User: The target is the SRPBCC domain-containing protein from Corynebacterium.

Target sequence: MRDFTASFSVPATREEVYEAITKPKTWWDERVEGDAAEQGSEFHYSDDDRYVGFSVKEADDGKRIVWDVEPTDNPKEDHEWDDTSLIFDIEEDESGKTKVNFTHRGMRPHDSGYEEIAKEWRERIAKGLQPLIRRREENSTDS

Starting binder: QLSKGLTKSERDFIKSSAEMKELFFHLVSLKKRGYKKDELMDTAKLWFNDEDSKRLVELVKKYVKAQ

This is the structural model for those sequences.
């Protein structure tokens, strides 16, 4: 098993960070549908070529989110995601910023599958999640 | 234009891969939005080791200052 991990800190509250994470339609992909925030809820990503379904296993406001990848009957199901989980740990760092620790846990160590998913996460974190949270801080501290 | 504010050696480092070049310009946009050095480092480390990340962030700062 191979995990993708990434971490970053932002000058925002844990609650602001948690809220942003739980709206993956805004930072990950607009084609995400469903409820990614409430424990026991389900959501999915679907395009012309692939489908990935998730359940919200843990939803600890301002602290932690766990999304489990769920098997589906959809013929486009992307089995590279089988038996994996997405984990966000949120904590206050030493400087008073909020630190996000992201883990995509349990991926297979196959070369192209892992590298393609890891490339997607780098893009979604660097160009989606991190700037989204930072933009909210910019709007709230302008005075 | 990368030539404004950077030496040929520095430009060659940025052009060493498509990923490095794309990240450089993304970090430039973040720097202009007021991201601090540690925030830029967090982003760079998604792709590159500590040494390359430090070098890239320093070049971003140098480039922005020269504009």
């Amino acid at each position: 098993m191979r995990d993708f991990t990434a971490s970053f800190s932002v000058p925002a509250t844990r609650e602001e960070v948690y809220e942003a994470i739980t709206k993956p339609k805004t930072w990950w992909d607009e084609r995400v549908e469903g409820d990614a925030a409430e424990q026991g809820s389900e959501f999915h990503y679907s395009d012309d070529d692939r489908y990935v379904g998730f359940s919200v296993k843990e939803a600890d406001d301002g602290k932690r989110i766990v999304w489990d990848v769920e098997p589906t009957d959809n013929p486009k199901e992307d089995h590279e995601w089988d038996d994996t989980s997405l984990i966000f740990d949120i904590e206050e760092d030493e400087s008073g910023k909020t630190k996000v620790n992201f883990t995509h846990r349990g991926m297979r160590p196959h070369d192209s599958g892992y590298e393609e998913i890891a490339k997607e996460w780098r893009e979604r974190i660097a160009k989606g999640l991190q700037p989204l949270i930072r933009r909210r801080e910019e709007n709230s501290t302008d005075s | 234009q990368l030539s404004k504010g950077l030496t040929k050696s520095e430009r060659d480092f940025i052009k060493s891969s498509a990923e490095m070049k794309e990240l450089f310009f993304h970090l430039v946009s973040l720097k202009k939005r007021g991201y601090k050095k540690d925030e830029l480092m967090d982003t760079a480390k998604l792709w590159f080791n500590d040494e390359d990340s430090k070098r890239l962030v320093e070049l971003v700062k140098k480039y922005v200052k020269a504009q």

Advisor: Every structure and binding outcome here is a computed prediction, untested by experiment.

User: With the starting binder as the reference, what do E39Q and D42L do?

Advisor: The variant is a poorer predicted binder. In the binder's third helix, E39 forms a salt bridge with target R134, while D42 packs against target F8 and hydrogen-bonds to the S9 backbone. The edits remove both negative charges, and the variant cannot be placed reliably, so their separate effects are unknown.

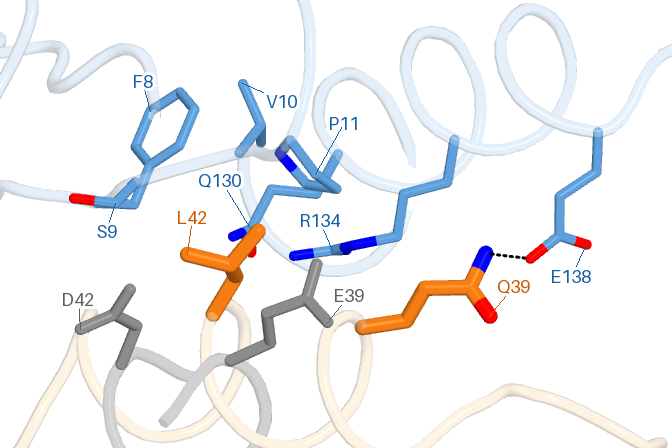
D42L and E39Q near target F8, S9 and R134, with old side chains gray, new ones orange and target residues blue. These views use one predicted model apiece and draw its polar contacts as dashes; only those that persist from model to model count as bonds in the text.

User: What about E22D, Y35L and K36Y?

Advisor: Together they are predicted to be harmful. Binder E22, in the second helix, lies near the like-charged target E123. In the following loop, Y35 rests against target R134 and K36 has no lasting contact. Losing the aromatic ring may matter, but the new binding arrangement is uncertain.

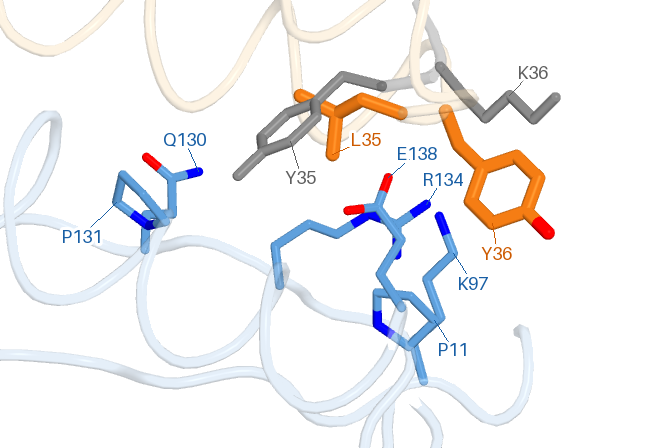
Y35L and K36Y with target P131, R134 and E138.

User: And D42E alone?

Advisor: It is expected to reduce affinity. Glutamate keeps the charge but reaches farther, which may disturb the fit against target F8 and S9 in this setting. No dependable model of the complex emerges.

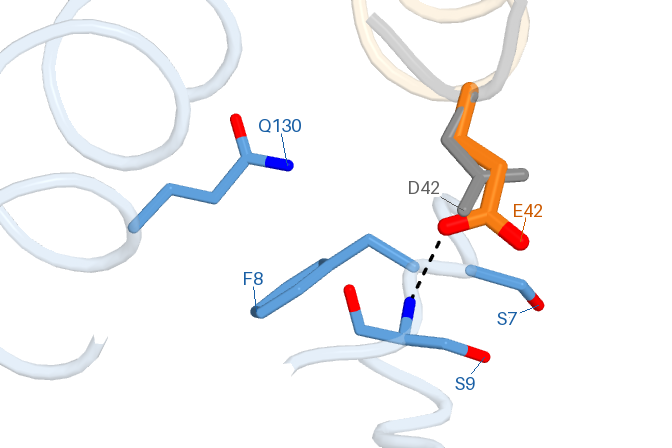
D42E with target S7, F8 and S9.

User: How does L46V fare?

Advisor: It is predicted to be damaging. Binder L46, in the third helix, nestles between the target's strand residue A6 and helix residues I125 and A126. The shorter valine may underfill this hydrophobic patch, though its placement is unresolved.

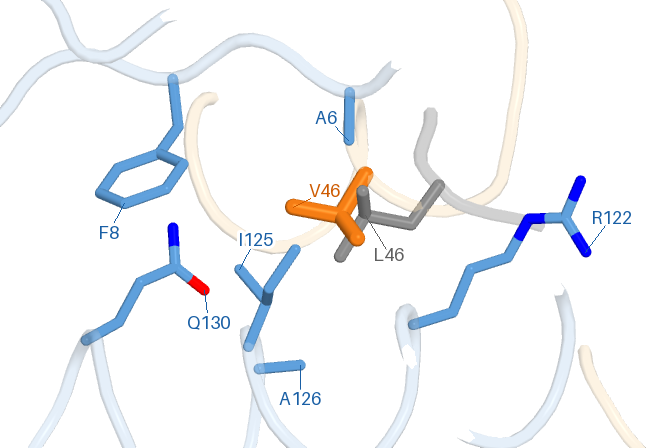
L46V with target A6, I125 and A126.

User: What happens with Y35A, E39H and L46S?

Advisor: This is a poorer predicted binder. The edits remove the ring and the acid that meet target R134, and put a small polar group at the hydrophobic patch. Any of these could explain why no convincing complex forms in the prediction.

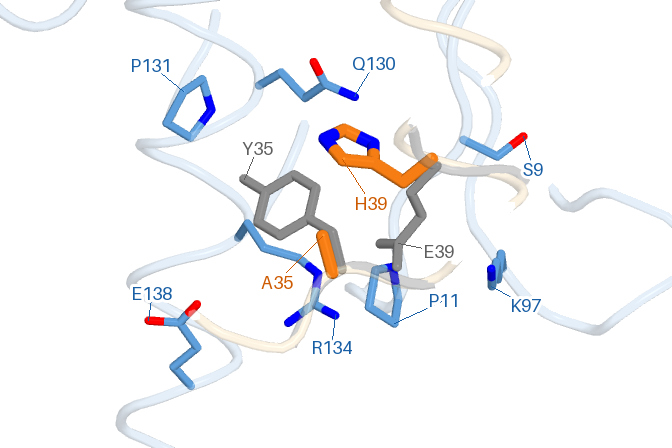
E39H and Y35A, overlaid on the reference pose, with target K97 and R134.

User: And Y35H, T43S and L46R?

Advisor: The combination is expected to reduce affinity, and its binding mode is unclear. Binder T43, in the third helix, hydrogen-bonds to target Q130, which serine could also do. A charged arginine beside target I125 and R122 is a likelier problem, although histidine also shrinks the ring facing R134.

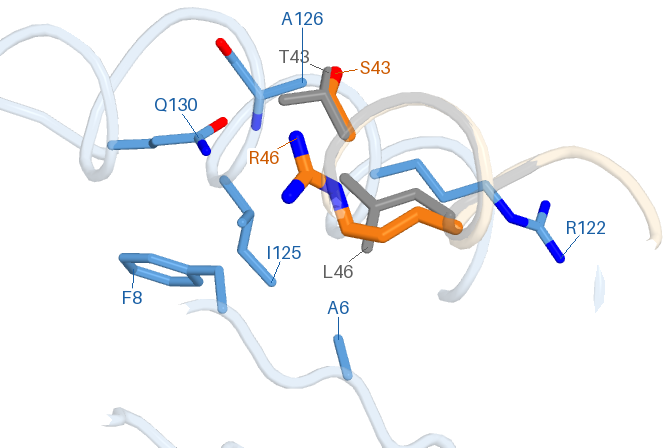
L46R and T43S, overlaid on the reference pose, with target R122, I125 and Q130.

User: What do H26Y and R33E do?

Advisor: They give a better predicted binder, which becomes the reference. Both sit in the binder's second helix. Y26 keeps the histidine's hydrogen bond to the target A126 backbone and its packing on K127, and adds packing on A126. R33 lies near the like-charged target R135, whereas E33 makes no persistent contact. Fuller packing, relieved repulsion or both may be responsible.

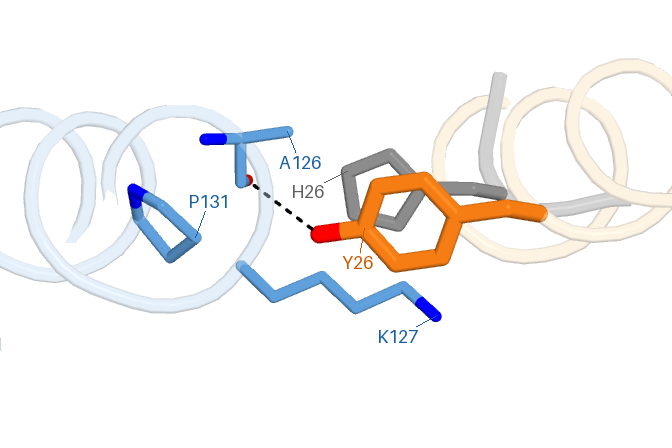
H26Y with target A126, K127 and P131.

User: How about Y35Q, D38W and T43L?

Advisor: They are predicted to be very damaging, leaving no trustworthy pose. Binder D38, in the third helix, gives up the charge that pairs with target K97. Leucine lacks the hydroxyl that bonds to target Q130, and glutamine replaces the ring against R134.

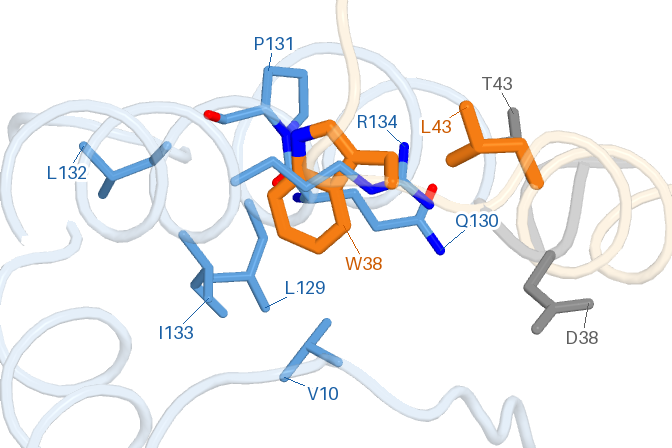
D38W and T43L, overlaid on the reference pose, with target V10, Q130 and R134.

User: What does Y26F do?

Advisor: It is predicted to be harmless, with no real gain, so the reference keeps Y26. Phenylalanine loses the hydrogen bond but still packs on target A126 and K127, suggesting that the ring matters more than the hydroxyl.

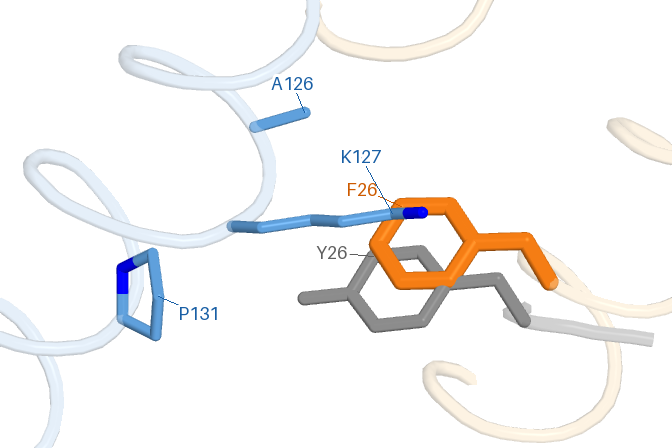
Y26F with target A126, K127 and P131.

User: And Y26F together with E39A?

Advisor: That pair is predicted to be harmful. Since Y26F alone is neutral, E39A is the likely cause. Alanine still touches target R134, and binder D42 gains a salt bridge to that arginine. However, D42 loses its hydrogen bond to target S9, and binder D38 loses its salt bridge to K97.

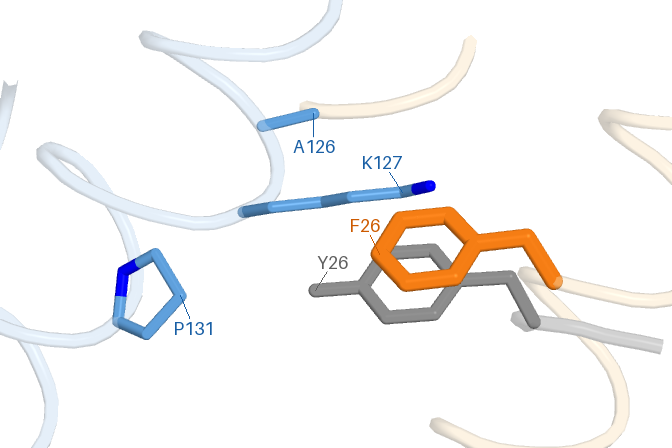
Y26F with target A126, K127 and P131.

User: What about L46F?

Advisor: It is expected to reduce affinity sharply. The leucine packs on target I125 and A126, with its backbone hydrogen-bonded to R122. A rigid ring may be too bulky for that space, though there is no reliable structure to confirm it.

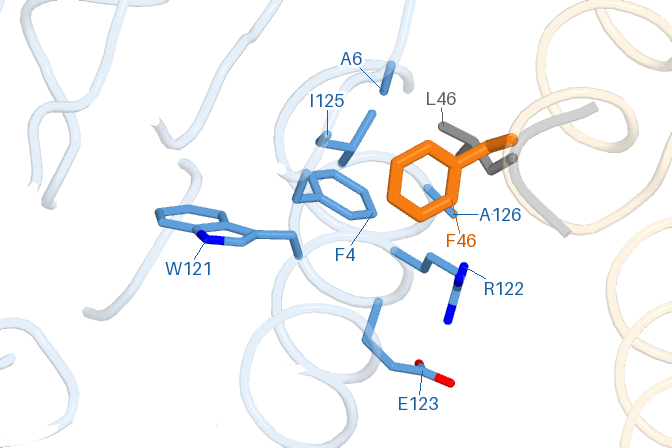
L46F, overlaid on the reference pose, with target R122, I125 and A126.

User: How do E39G and W47D fare?

Advisor: The variant is a much poorer predicted binder, with no settled position on the target. Binder W47, in the third helix, lies against target R122 and A126, a surface aspartate would barely cover. Glycine removes the side chain touching R134 and may also loosen the helix.

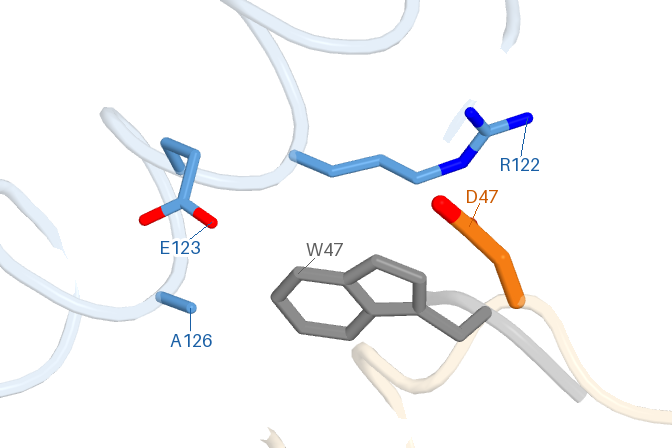
W47D, overlaid on the reference pose, with target R122, E123 and A126.

User: And K21R, Y26Q and T43I?

Advisor: These are predicted to be very harmful. Binder K21 has no regular partner on the target, so the likelier causes are losing the ring against A126 and K127 or the hydroxyl that bonds to Q130. The modelled complex is too uncertain to say more.

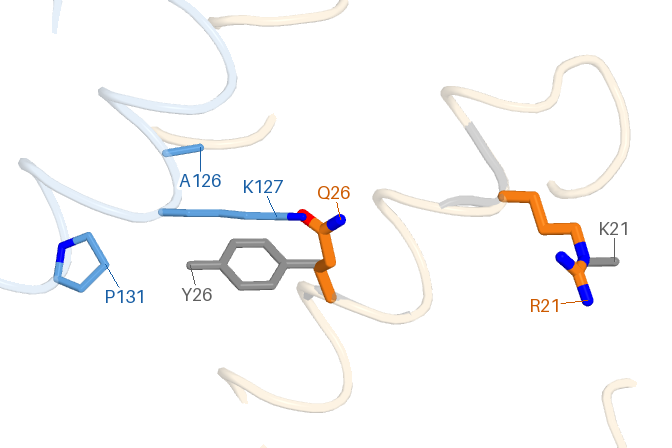
Y26Q and K21R, overlaid on the reference pose, with target A126 and K127.

User: What does E39D do?

Advisor: It is expected to enhance affinity greatly, and the variant becomes the reference. In the outgoing reference, E39 only packs on target R134. D39 adds a salt bridge and a backbone hydrogen bond to it, so the shorter acid seems to suit the spacing. This apparently outweighs losing the bonds from binder D38 to target K97 and from binder D42 to the S9 backbone.

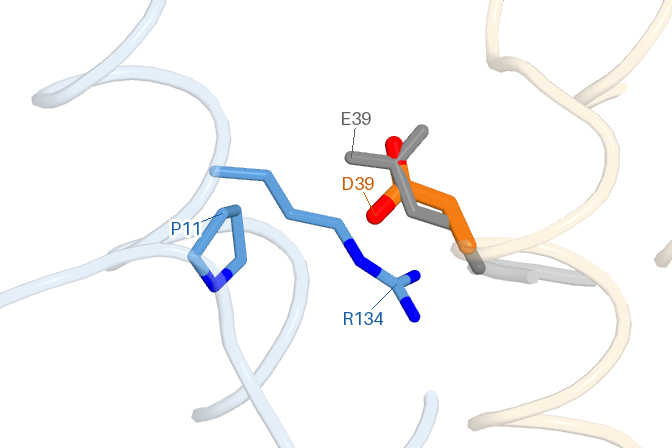
E39D with target P11 and R134.

User: How about T43D?

Advisor: It is predicted to be severely damaging. Binder T43 now hydrogen-bonds to both target Q130 and R134. Aspartate might seem a match for arginine, but no credible pose results, perhaps because this spot needs threonine's shape and neutral hydroxyl.

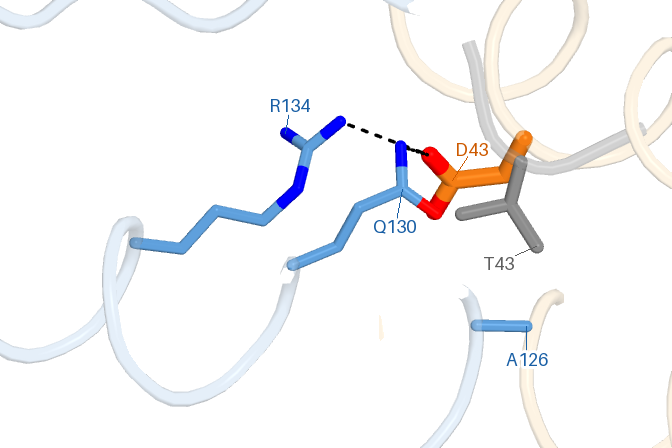
T43D with target A126, Q130 and R134.

User: And K62A?

Advisor: It is predicted to be tolerated, without benefit, and is not kept. Neither side chain engages the target from this position in the binder's fourth helix. Binder Y35 loses contact with target E138, at no apparent cost.

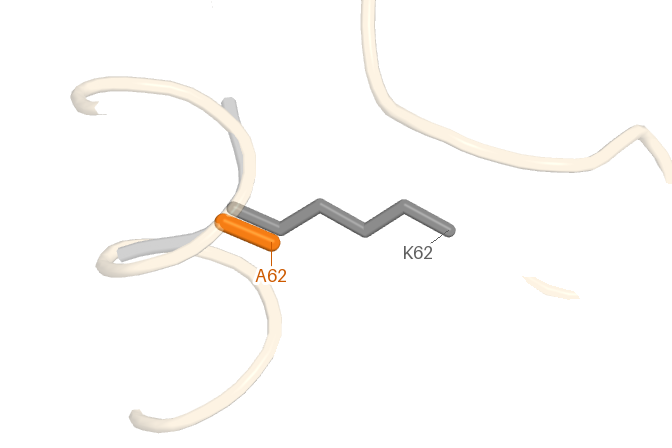
K62A, with no target residue close enough to be drawn.

User: What happens with L30Y and Y35W?

Advisor: The result is a far poorer predicted binder. Binder L30 only grazes target R134, whereas Y30 packs on P131 and hydrogen-bonds to the A126 backbone. W35 spreads across target Q130, P131 and R134, and new salt bridges appear elsewhere. Yet binder Y26 loses its hold on A126, and D39 its backbone bond to R134. The larger rings may displace contacts worth more than those they add.

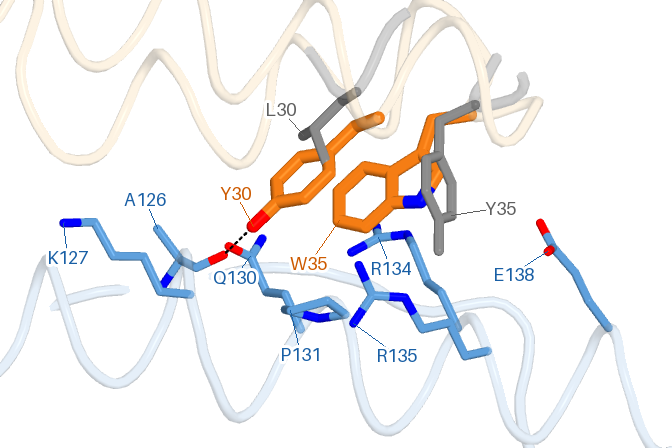
Y35W and L30Y with target A126, P131 and R134.

User: What about D42E, L46I and W47F?

Advisor: Together they are predicted to be advantageous, and this variant becomes the reference. E42 gives up the salt bridge D42 has with target K97 but hydrogen-bonds to the S9 backbone, while binder D38 pairs with K97 again. I46 packs on target F8, R122 and I125, losing leucine's contact with A126 and backbone bond to R122. F47 covers R122 and A126 as tryptophan does, and binder E19 gains a salt bridge to R122.

No single edit can take the credit. D42E alone is predicted to harm the starting binder, so its effect may depend on its neighbors.

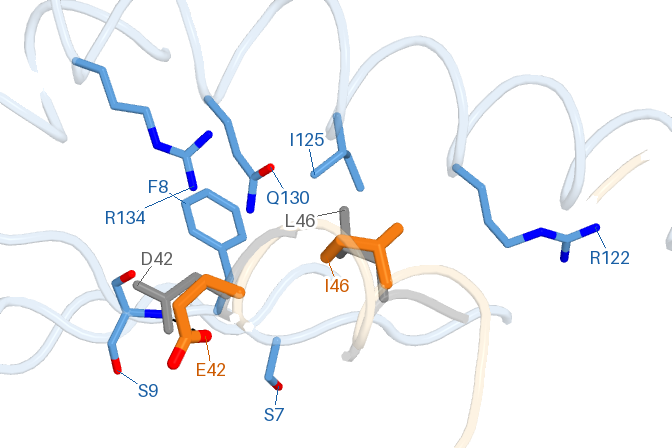
L46I and D42E with target F8, S9, R122 and I125.

User: And E33D?

Advisor: It is predicted to be harmless but no improvement, so E33 stays. Neither acid holds a contact with the target, which probably makes their length unimportant.

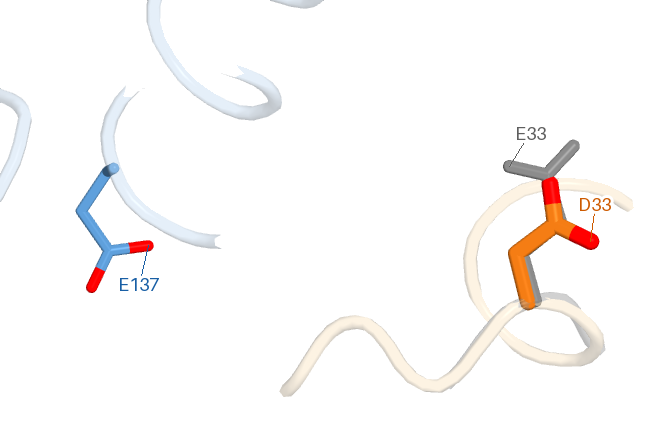
E33D with target E137.

User: Which design is best overall, and what does this target want?

Advisor: The best carries H26Y, R33E, E39D, D42E, L46I and W47F. It is a far better predicted binder than the start, with a confidently modelled interface.

Final binder: QLSKGLTKSERDFIKSSAEMKELFFYLVSLKKEGYKKDDLMETAKIFFNDEDSKRLVELVKKYVKAQ

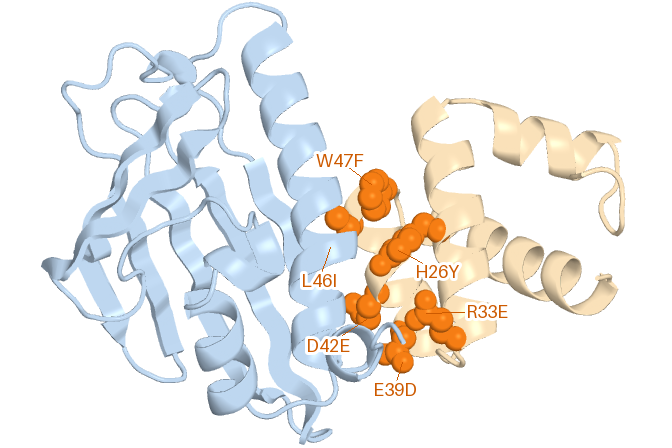
The final complex, with the target pale blue, the binder pale orange and side chains that differ from the start as orange spheres.

The predictions favor an interface carried mainly by the binder's third helix. They prefer a medium aliphatic side chain at 46 against target F8 and I125, an aromatic at 47 over R122 and A126, threonine at 43 for Q130 and R134, and aspartate at 39 beside R134. Acids at binder 38 and 19 pair with target K97 and R122, while glutamate at 42 reaches the S9 backbone when accompanied by I46 and F47. Outside that helix, they favor tyrosine or phenylalanine at 26 against target K127, tyrosine at 35 against R134, and possibly an acid in place of arginine at 33.

In the binder, they argue against valine, phenylalanine or polar residues at 46, replacing T43, removing the acid at 39, and enlarging 30 and 35 together.